Biochemist: The target is the YdhG-like domain-containing protein from Microbacterium sp. SLBN-146.

Target sequence: MPETPAMLPSDLPVEVALDRATGPRRAEAEELLTLYRELTGEEPVVWAGRIIGFGEHEYQYESGWSGRSPLLSFAPGAKHHTIYLAHDFSERWPELTARLGPHRASKVCLYLTRLTAVDRDALRTLLENTLAEARAHAR

Starting minibinder: MRKQSHEELEALVREIIEEVGVDADEVFEEVAGLLFYGGARSLRDIARALEADDNKDFQAAARALERRLQ

In silico complex, binder last:
């Protein structure tokens, strides 16, 4: 099954993505799955062979073609969890990232090696902010 | 003018992974995030965002992508 379409949802079992998390990160990935289900009210779907997404909306390329996006998502991994957040979240909510604990960040990704030192309330708030934006764009 | 399609993104991701090496998971995940949450709507948007990041793998991916846009 190496041809799972990039950036698209699939019928793959959630375990395919969860199995990418090894050692102690497997239980942490299952904790994230429970949290995302609670926040969104959606069931998990595997996107792009490795991203666990919850909910869906459509966007358009400049060419006029459309793409699809989960409302919230994360990717389990062997070295870290990748948490997708609203763009520029570190600049927009620096107080939340300052509370969060050890992490790395890009424009759209929060990388967490482990959840053990992570402020769960800060993480939840970042996810809630991301979900609210995704729902607003879906309209 | 370049078309943006699922097949084009899949081919791009595979080519970028090959050029960046075995630790390209973060590049793949960033590209997905730029499309899902970052407002990127073209391959040029993706290249611009990757180039702006201090991550050397992202910058390598941006160069690979820019070569394909020429």
């Amino acid at each position: 099954m190496p041809e799972t379409p990039a950036m698209l949802p699939s019928d793959l079992p959630v375990e395919v993505a969860l199995d990418r998390a090894t050692g102690p990160r497997r239980a942490e990935a299952e904790e994230l799955l429970t949290l995302y289900r609670e926040l969104t009210g959606e069931e998990p779907v595997v996107w792009a062979g490795r991203i666990i997404g919850f909910g869906e909306h459509e966007y358009q390329y400049e060419s006029g073609w459309s793409g699809r996006s989960p409302l919230l998502s994360f990717a389990p991994g062997a070295k870290h969890h990748t948490i997708y957040l609203a763009h520029d979240f570190s600049e927009r909510w620096p107080e939340l990232t300052a509370r969060l604990g050890p992490h790395r960040a890009s424009k759209v990704c929060l990388y967490l090696t482990r959840l053990t030192a992570v402020d769960r309330d800060a993480l939840r708030t970042l996810l809630e902010n991301t979900l609210a934006e995704a729902r607003a764009h879906a309209r | 003018m370049r078309k943006q399609s699922h097949e084009e993104l899949e081919a791009l991701v595979r080519e970028i992974i090959e050029e960046v090496g075995v630790d390209a998971d973060e590049v793949f995940e960033e590209v997905a995030g730029l499309l899902f949450y970052g407002g990127a709507r073209s391959l040029r948007d993706i290249a611009r965002a990757l180039e702006a990041d201090d991550n050397k793998d992202f910058q390598a991916a941006a160069r690979a992508l820019e070569r394909r846009l020429q």

Structural biologist: Every structure and binding outcome here is predicted from a model, not measured.

Biochemist: The first design is E29K+G33L+D53K. The binder's E29 hydrogen-bonds to target T82 and Y84, G33 grazes target Y84 and V108, and D53 grazes target S106 and K107. Which way does affinity move?

Structural biologist: Sharply downward, in the prediction, and no reliable pose emerges. Leucine may not fit where glycine lay against the target, but the three edits can't be separated.

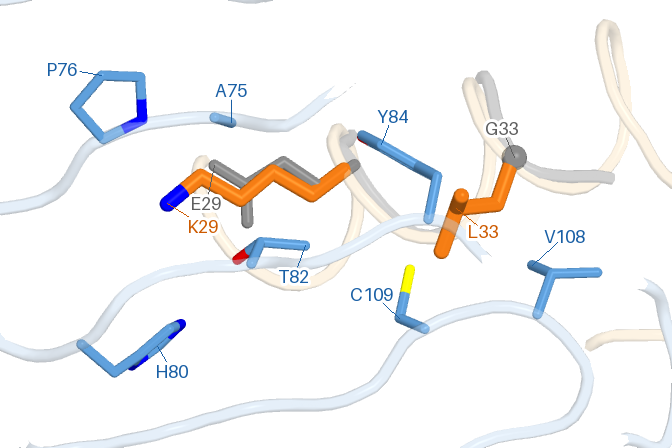
E29K and G33L on the earlier pose near target T82, Y84 and V108, with old side chains gray, new ones orange and target residues blue. The close-ups each come from a single predicted structure, whose polar contacts are dashed; the text goes by what most predictions agree on, which may be fewer bonds.

Biochemist: Will E26D+G33A+Y37Q make engagement stronger? Binder E26 salt-bridges to target R104, G33 skims target Y84, and Y37 hydrogen-bonds to target P70 and S73.

Structural biologist: No, it's predicted to be far weaker, again without a dependable pose. Both designs enlarge G33, hinting at tight space, though shortening E26 or replacing Y37 could also matter.

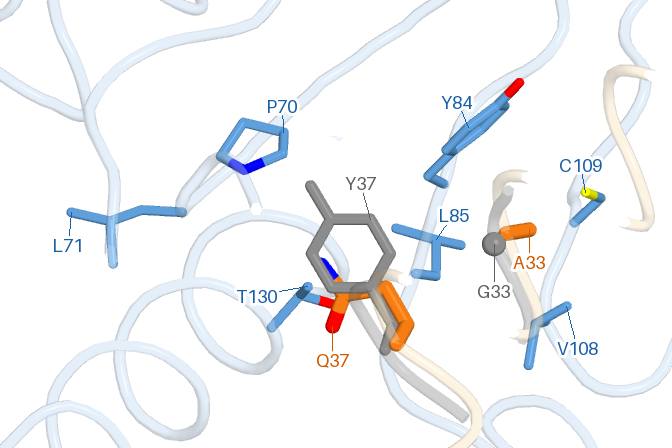
Y37Q and G33A near target P70, L71, Y84 and V108.

Biochemist: Binder F28 rests against target M7, A48 and R50. Does F28V do anything to binding?

Structural biologist: Yes, it weakens predicted binding. Valine only brushes target M7, and the pose shifts. It probably can't cover the surface the ring did.

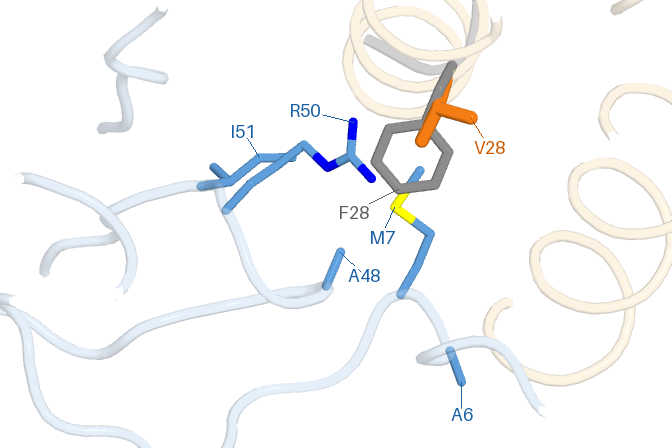
F28V beside target M7, A48 and R50.

Biochemist: Binder F36 nestles among target M7, W47, I51, S69 and P70. Should I worry about F36K?

Structural biologist: Yes, binding is predicted to worsen greatly, with no trustworthy pose. Putting a charge into that largely nonpolar pocket likely costs the binder an anchor.

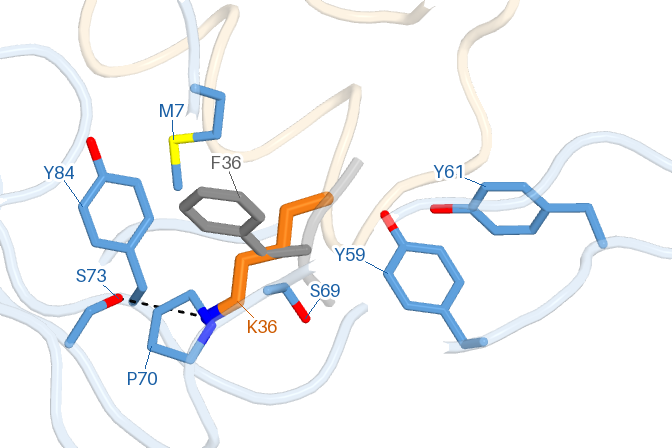
F36K near target M7, S69 and P70.

Biochemist: What's R2H+E10F+F28I likely to do? Binder R2 and E10 have no steady target contacts, and F28 lies against target M7, A48 and R50.

Structural biologist: Likely nothing to binding. In a shifted pose, I28 just grazes target R50, F10 reaches target M7, and H2 stays free. The new ring may offset the lost one.

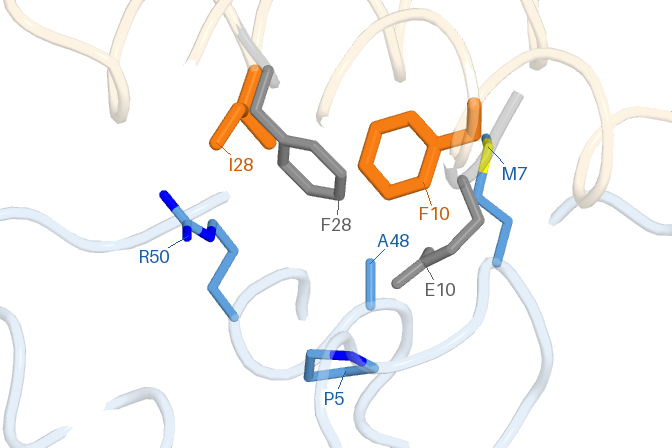
E10F and F28I near target M7 and R50, with the old binder laid onto the new pose.

Biochemist: Would you expect E10A+D23S to help? Binder E10 has no lasting partner, and D23 only brushes target K79.

Structural biologist: No, predicted engagement seems unaffected. The pose moves, A10 meets target M7, and S23 makes no steady contact. Neither original side chain appears essential here.

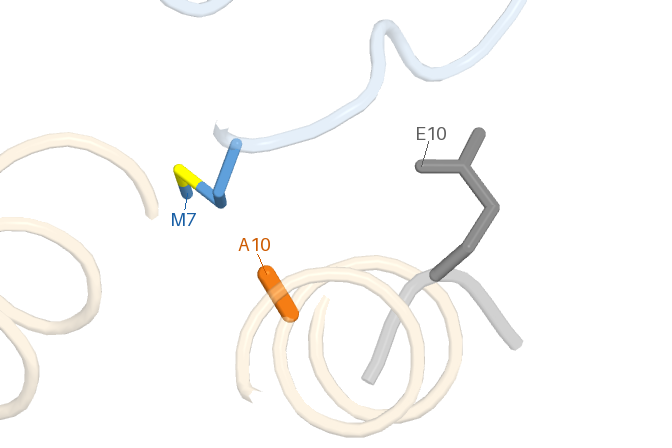
E10A beside target M7, with the old binder laid onto the new pose.

Biochemist: Binder H6 touches target A6 and L8, while R41 lies against target Y59 and Y61. Where does affinity go with H6L+R41F?

Structural biologist: Downward, by prediction. The pose shifts, with L6 keeping only target L8 and F41 only target Y61. Thinner packing at either site could be responsible.

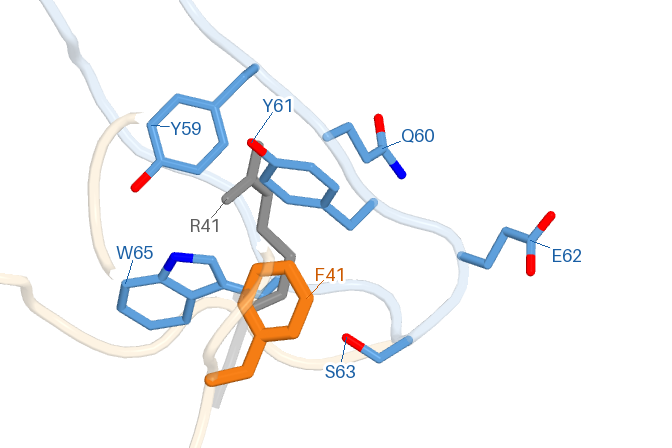
R41F beside target Y59 and Y61.

Biochemist: Will I17A+E29K tighten the hold? Binder I17 has no stable target contact, and E29 touches target A75, T82 and Y84.

Structural biologist: Yes, the model has it binding more strongly, so this becomes the baseline. A17 stays off the target. K29 keeps target A75 and the backbone hydrogen bond to Y84, but loses T82. Binder E30 gains a hydrogen bond to target Y111, while E26 gains one to target H80 and loses its salt bridge. These trades don't clearly explain the gain, but E29K evidently can be tolerated.

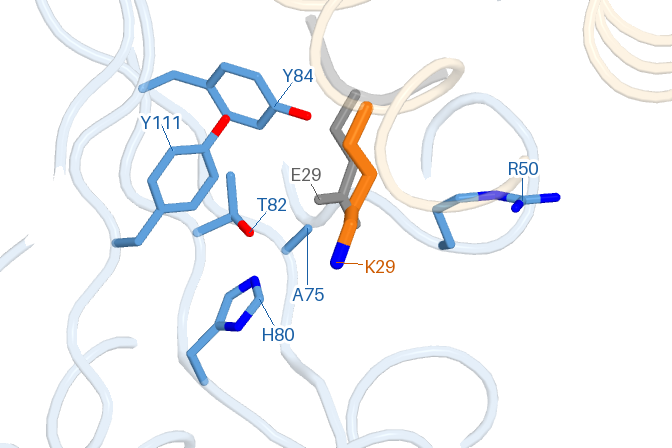
E29K near target A75, T82 and Y84.

Biochemist: Does E8D+L35I+L43I change anything? Binder E8 grazes target P2, L35 covers target P5, A6 and M7, and L43 meets target M1, P2 and P5.

Structural biologist: Not really, it's predicted to be neutral. D8 loses touch, I35 contacts target T4 and M7, and I43 packs and backbone-bonds with target P2. The target's N-terminal stretch seems to accept either branched hydrophobic residue.

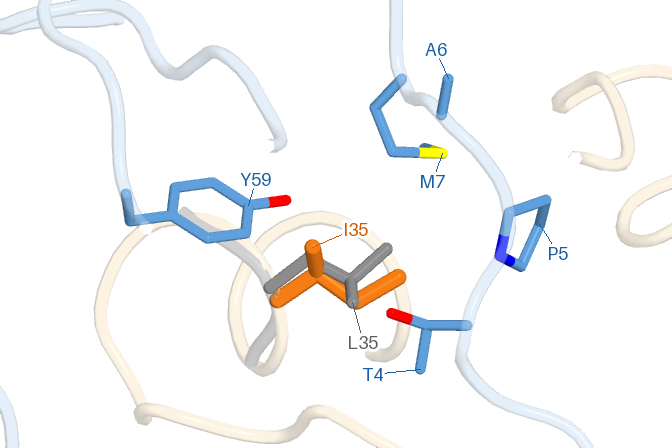
L35I beside target T4, P5, A6 and M7.

Biochemist: Might E8I+K29M wreck binding? Binder E8 skims target P2, and K29 touches target A75 and Y84.

Structural biologist: Yes, predicted binding falls steeply. Yet I8 settles against target P2, and M29 adds target R50 and I51, so the contacts don't explain it. Position 29 may prefer a polar tip, though E8I could be the cause.

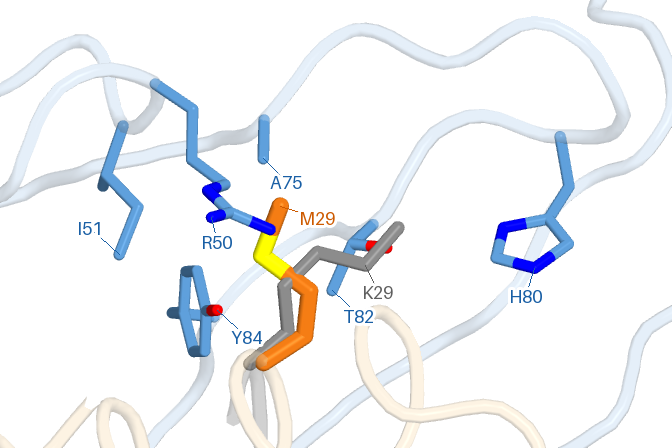
K29M near target R50, I51, A75 and Y84.

Biochemist: Binder Y37 hydrogen-bonds to target P70 and S73 and leans on Y84 and T130. What should Y37K do to binding?

Structural biologist: Likely enhance it, and it's the new baseline. K37 hydrogen-bonds to the target's L71 backbone and lies along L85 and V108. Binder D23 also gains a salt bridge to target K79, and A32 meets target Y84. Lysine's long, flexible chain may seat the helix better while delivering its amine to a backbone oxygen.

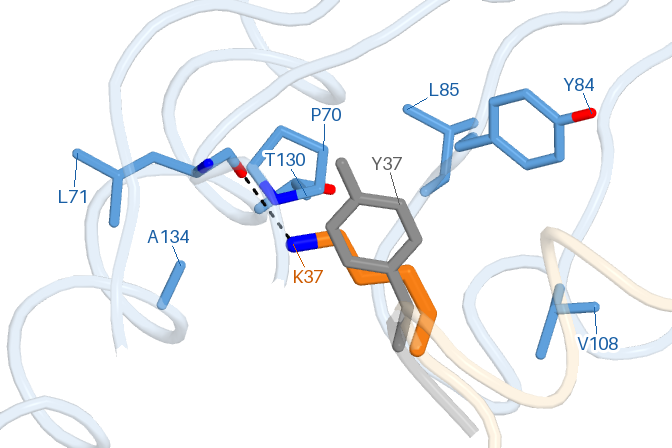
Y37K near target L71, L85 and V108.

Biochemist: Binder R2 now just brushes target L8. Would you expect R2S to help?

Structural biologist: No, modelled engagement stays about level. Serine finds no steady partner, and that fleeting contact probably contributed little.

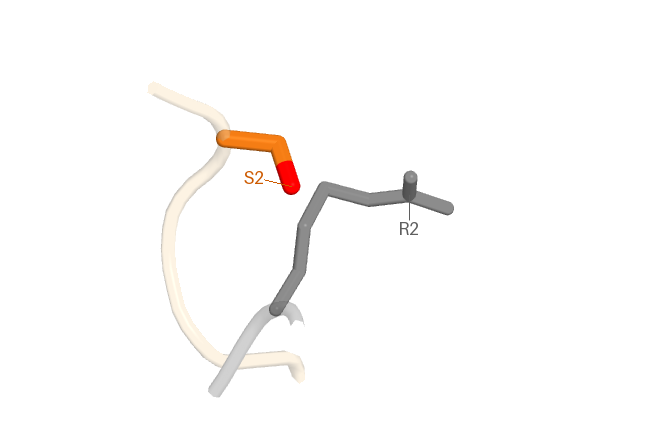
R2S, with the old binder laid onto the new pose and no target residue close enough to draw.

Biochemist: Which way does L35N+R41E move affinity? Binder L35 covers target P5, A6 and M7, and R41 rests on target Y59 and Y61.

Structural biologist: The prediction moves downward. N35 keeps target M7 and backbone-bonds to Y59, while E41 hydrogen-bonds to target T4, E62 and S63. However, binder L43 loses target M1 and P5. The added polar contacts may not repay the lost nonpolar packing.

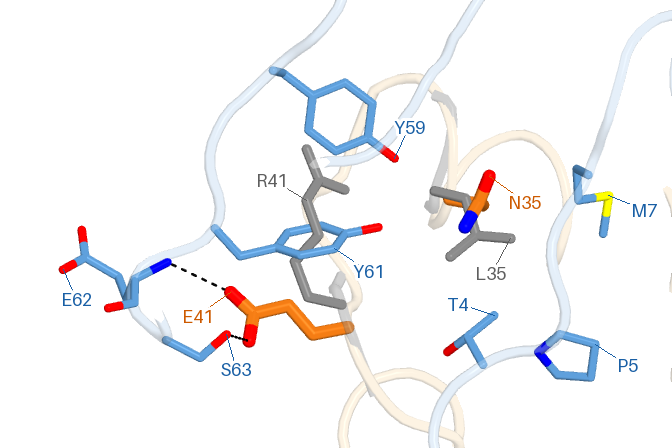
R41E and L35N near target T4, M7, Y59, Y61, E62 and S63.

Biochemist: Binder D53 only skims target S106. Will D53A strengthen engagement?

Structural biologist: No, it's computed to bind about as strongly. Alanine has no steady contact, suggesting this loop position is peripheral.

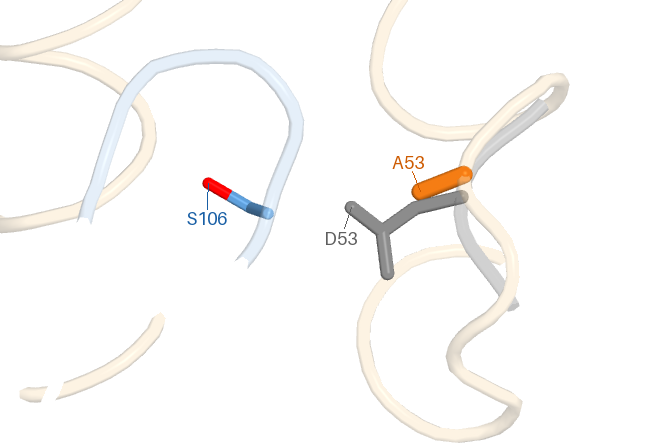
D53A near target S106.

Biochemist: Does Q4M+K29E+L35I affect binding? Binder Q4 has no steady partner, K29 touches target A75, T82 and Y84, and L35 covers target P5, A6 and M7.

Structural biologist: Yes, it strengthens predicted binding and becomes the baseline. M4 packs against target M1 and P2 and forms backbone hydrogen bonds with T4 and A6. The restored E29 hydrogen-bonds to target H80 and T82, and I35 retains target P5 and M7. Pairing the two N-termini plausibly helps, but no single edit can take the credit.

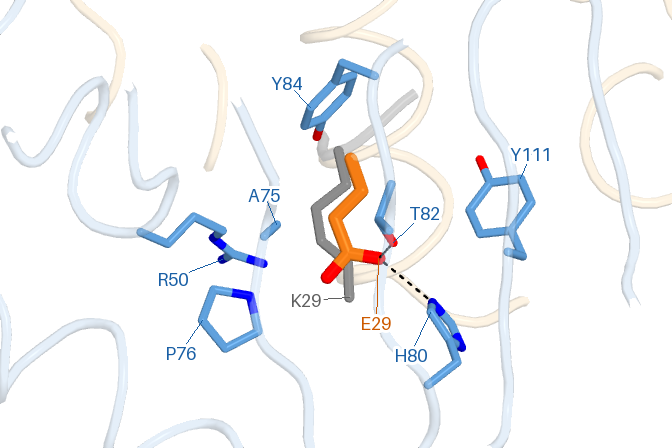
K29E near target A75, H80, T82 and Y84.

Biochemist: Should E30K+A32V worry me? Binder E30 hydrogen-bonds to target S106 and Y111, and A32 sits against target Y84.

Structural biologist: Yes, binding is expected to worsen. K30 bonds to target S106 but not Y111, and V32 trades target Y84 for I51. The reversed charge or the added bulk could each unsettle the helix's fit.

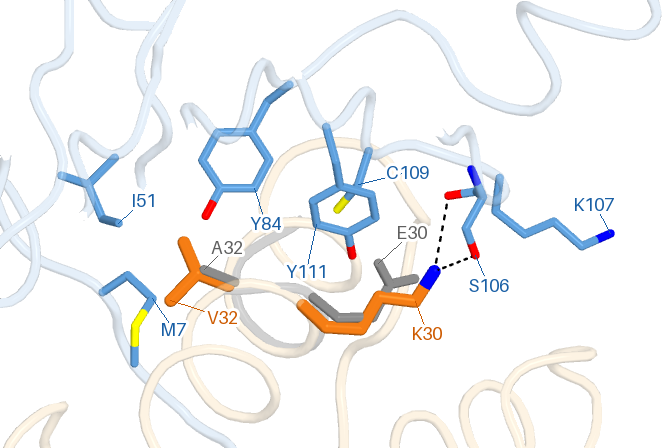
E30K and A32V near target I51, Y84, S106 and Y111.

Biochemist: Binder R41 still lies against target Y59 and Y61. What's R41A likely to do?

Structural biologist: Likely little to binding, so the baseline stands. A41 keeps target Y61 and backbone-bonds to T4. Arginine seems dispensable, so the earlier losses involving this position may reflect the particular replacements or their companion edits.

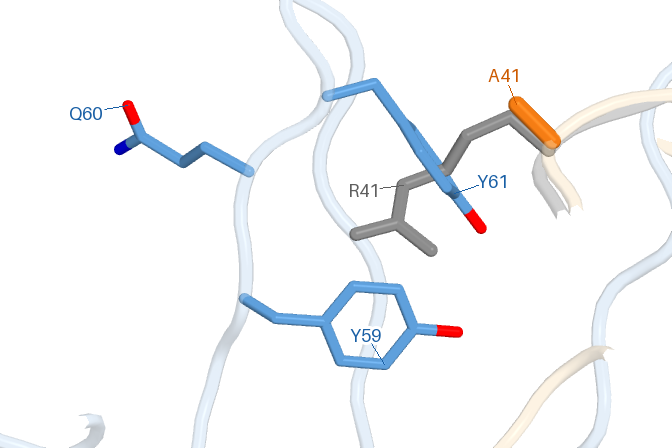
R41A beside target Y59 and Y61.

Biochemist: Which design is best overall, and what does this target want?

Structural biologist: The best carries Q4M+I17A+L35I+Y37K, with E29 restored. It's predicted to bind far better than the start, with a confidently modelled interface.

Final sequence: MRKMSHEELEALVREIAEEVGVDADEVFEEVAGLIFKGGARSLRDIARALEADDNKDFQAAARALERRLQ

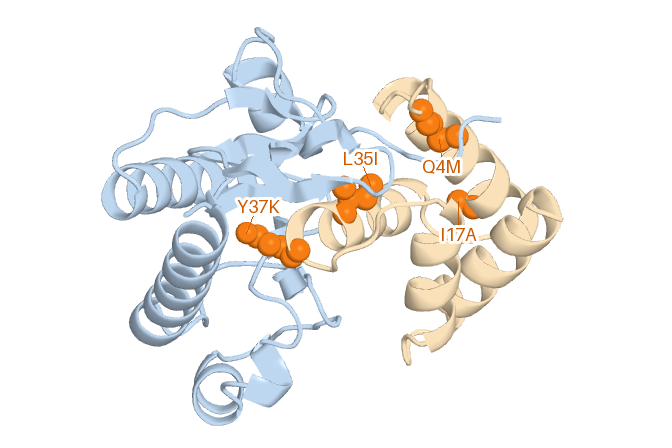
The final complex, with target pale blue, binder pale orange and side chains that differ from the start as orange spheres.

The predictions favor an interface carried by the binder's second helix. They favor aromatic F36 in the pocket around target M7, W47 and I51, a large hydrophobic side chain at 28, and lysine at 37 reaching the target's L71 backbone. Binder D23, D25 and E26 supply acids for the target's K79, R20, R50 and R104. Position 29 accepts glutamate or lysine near target T82, and E30 suits target S106 and Y111. Binder M4, with leucine or isoleucine at 35 and 43, holds the target's N-terminal stretch.

They argue against lysine at 36 and valine at 28. Less certainly, since these edits came in groups, they disfavor enlarging G33 or A32, methionine at 29, lysine at 30 and a polar residue at 35.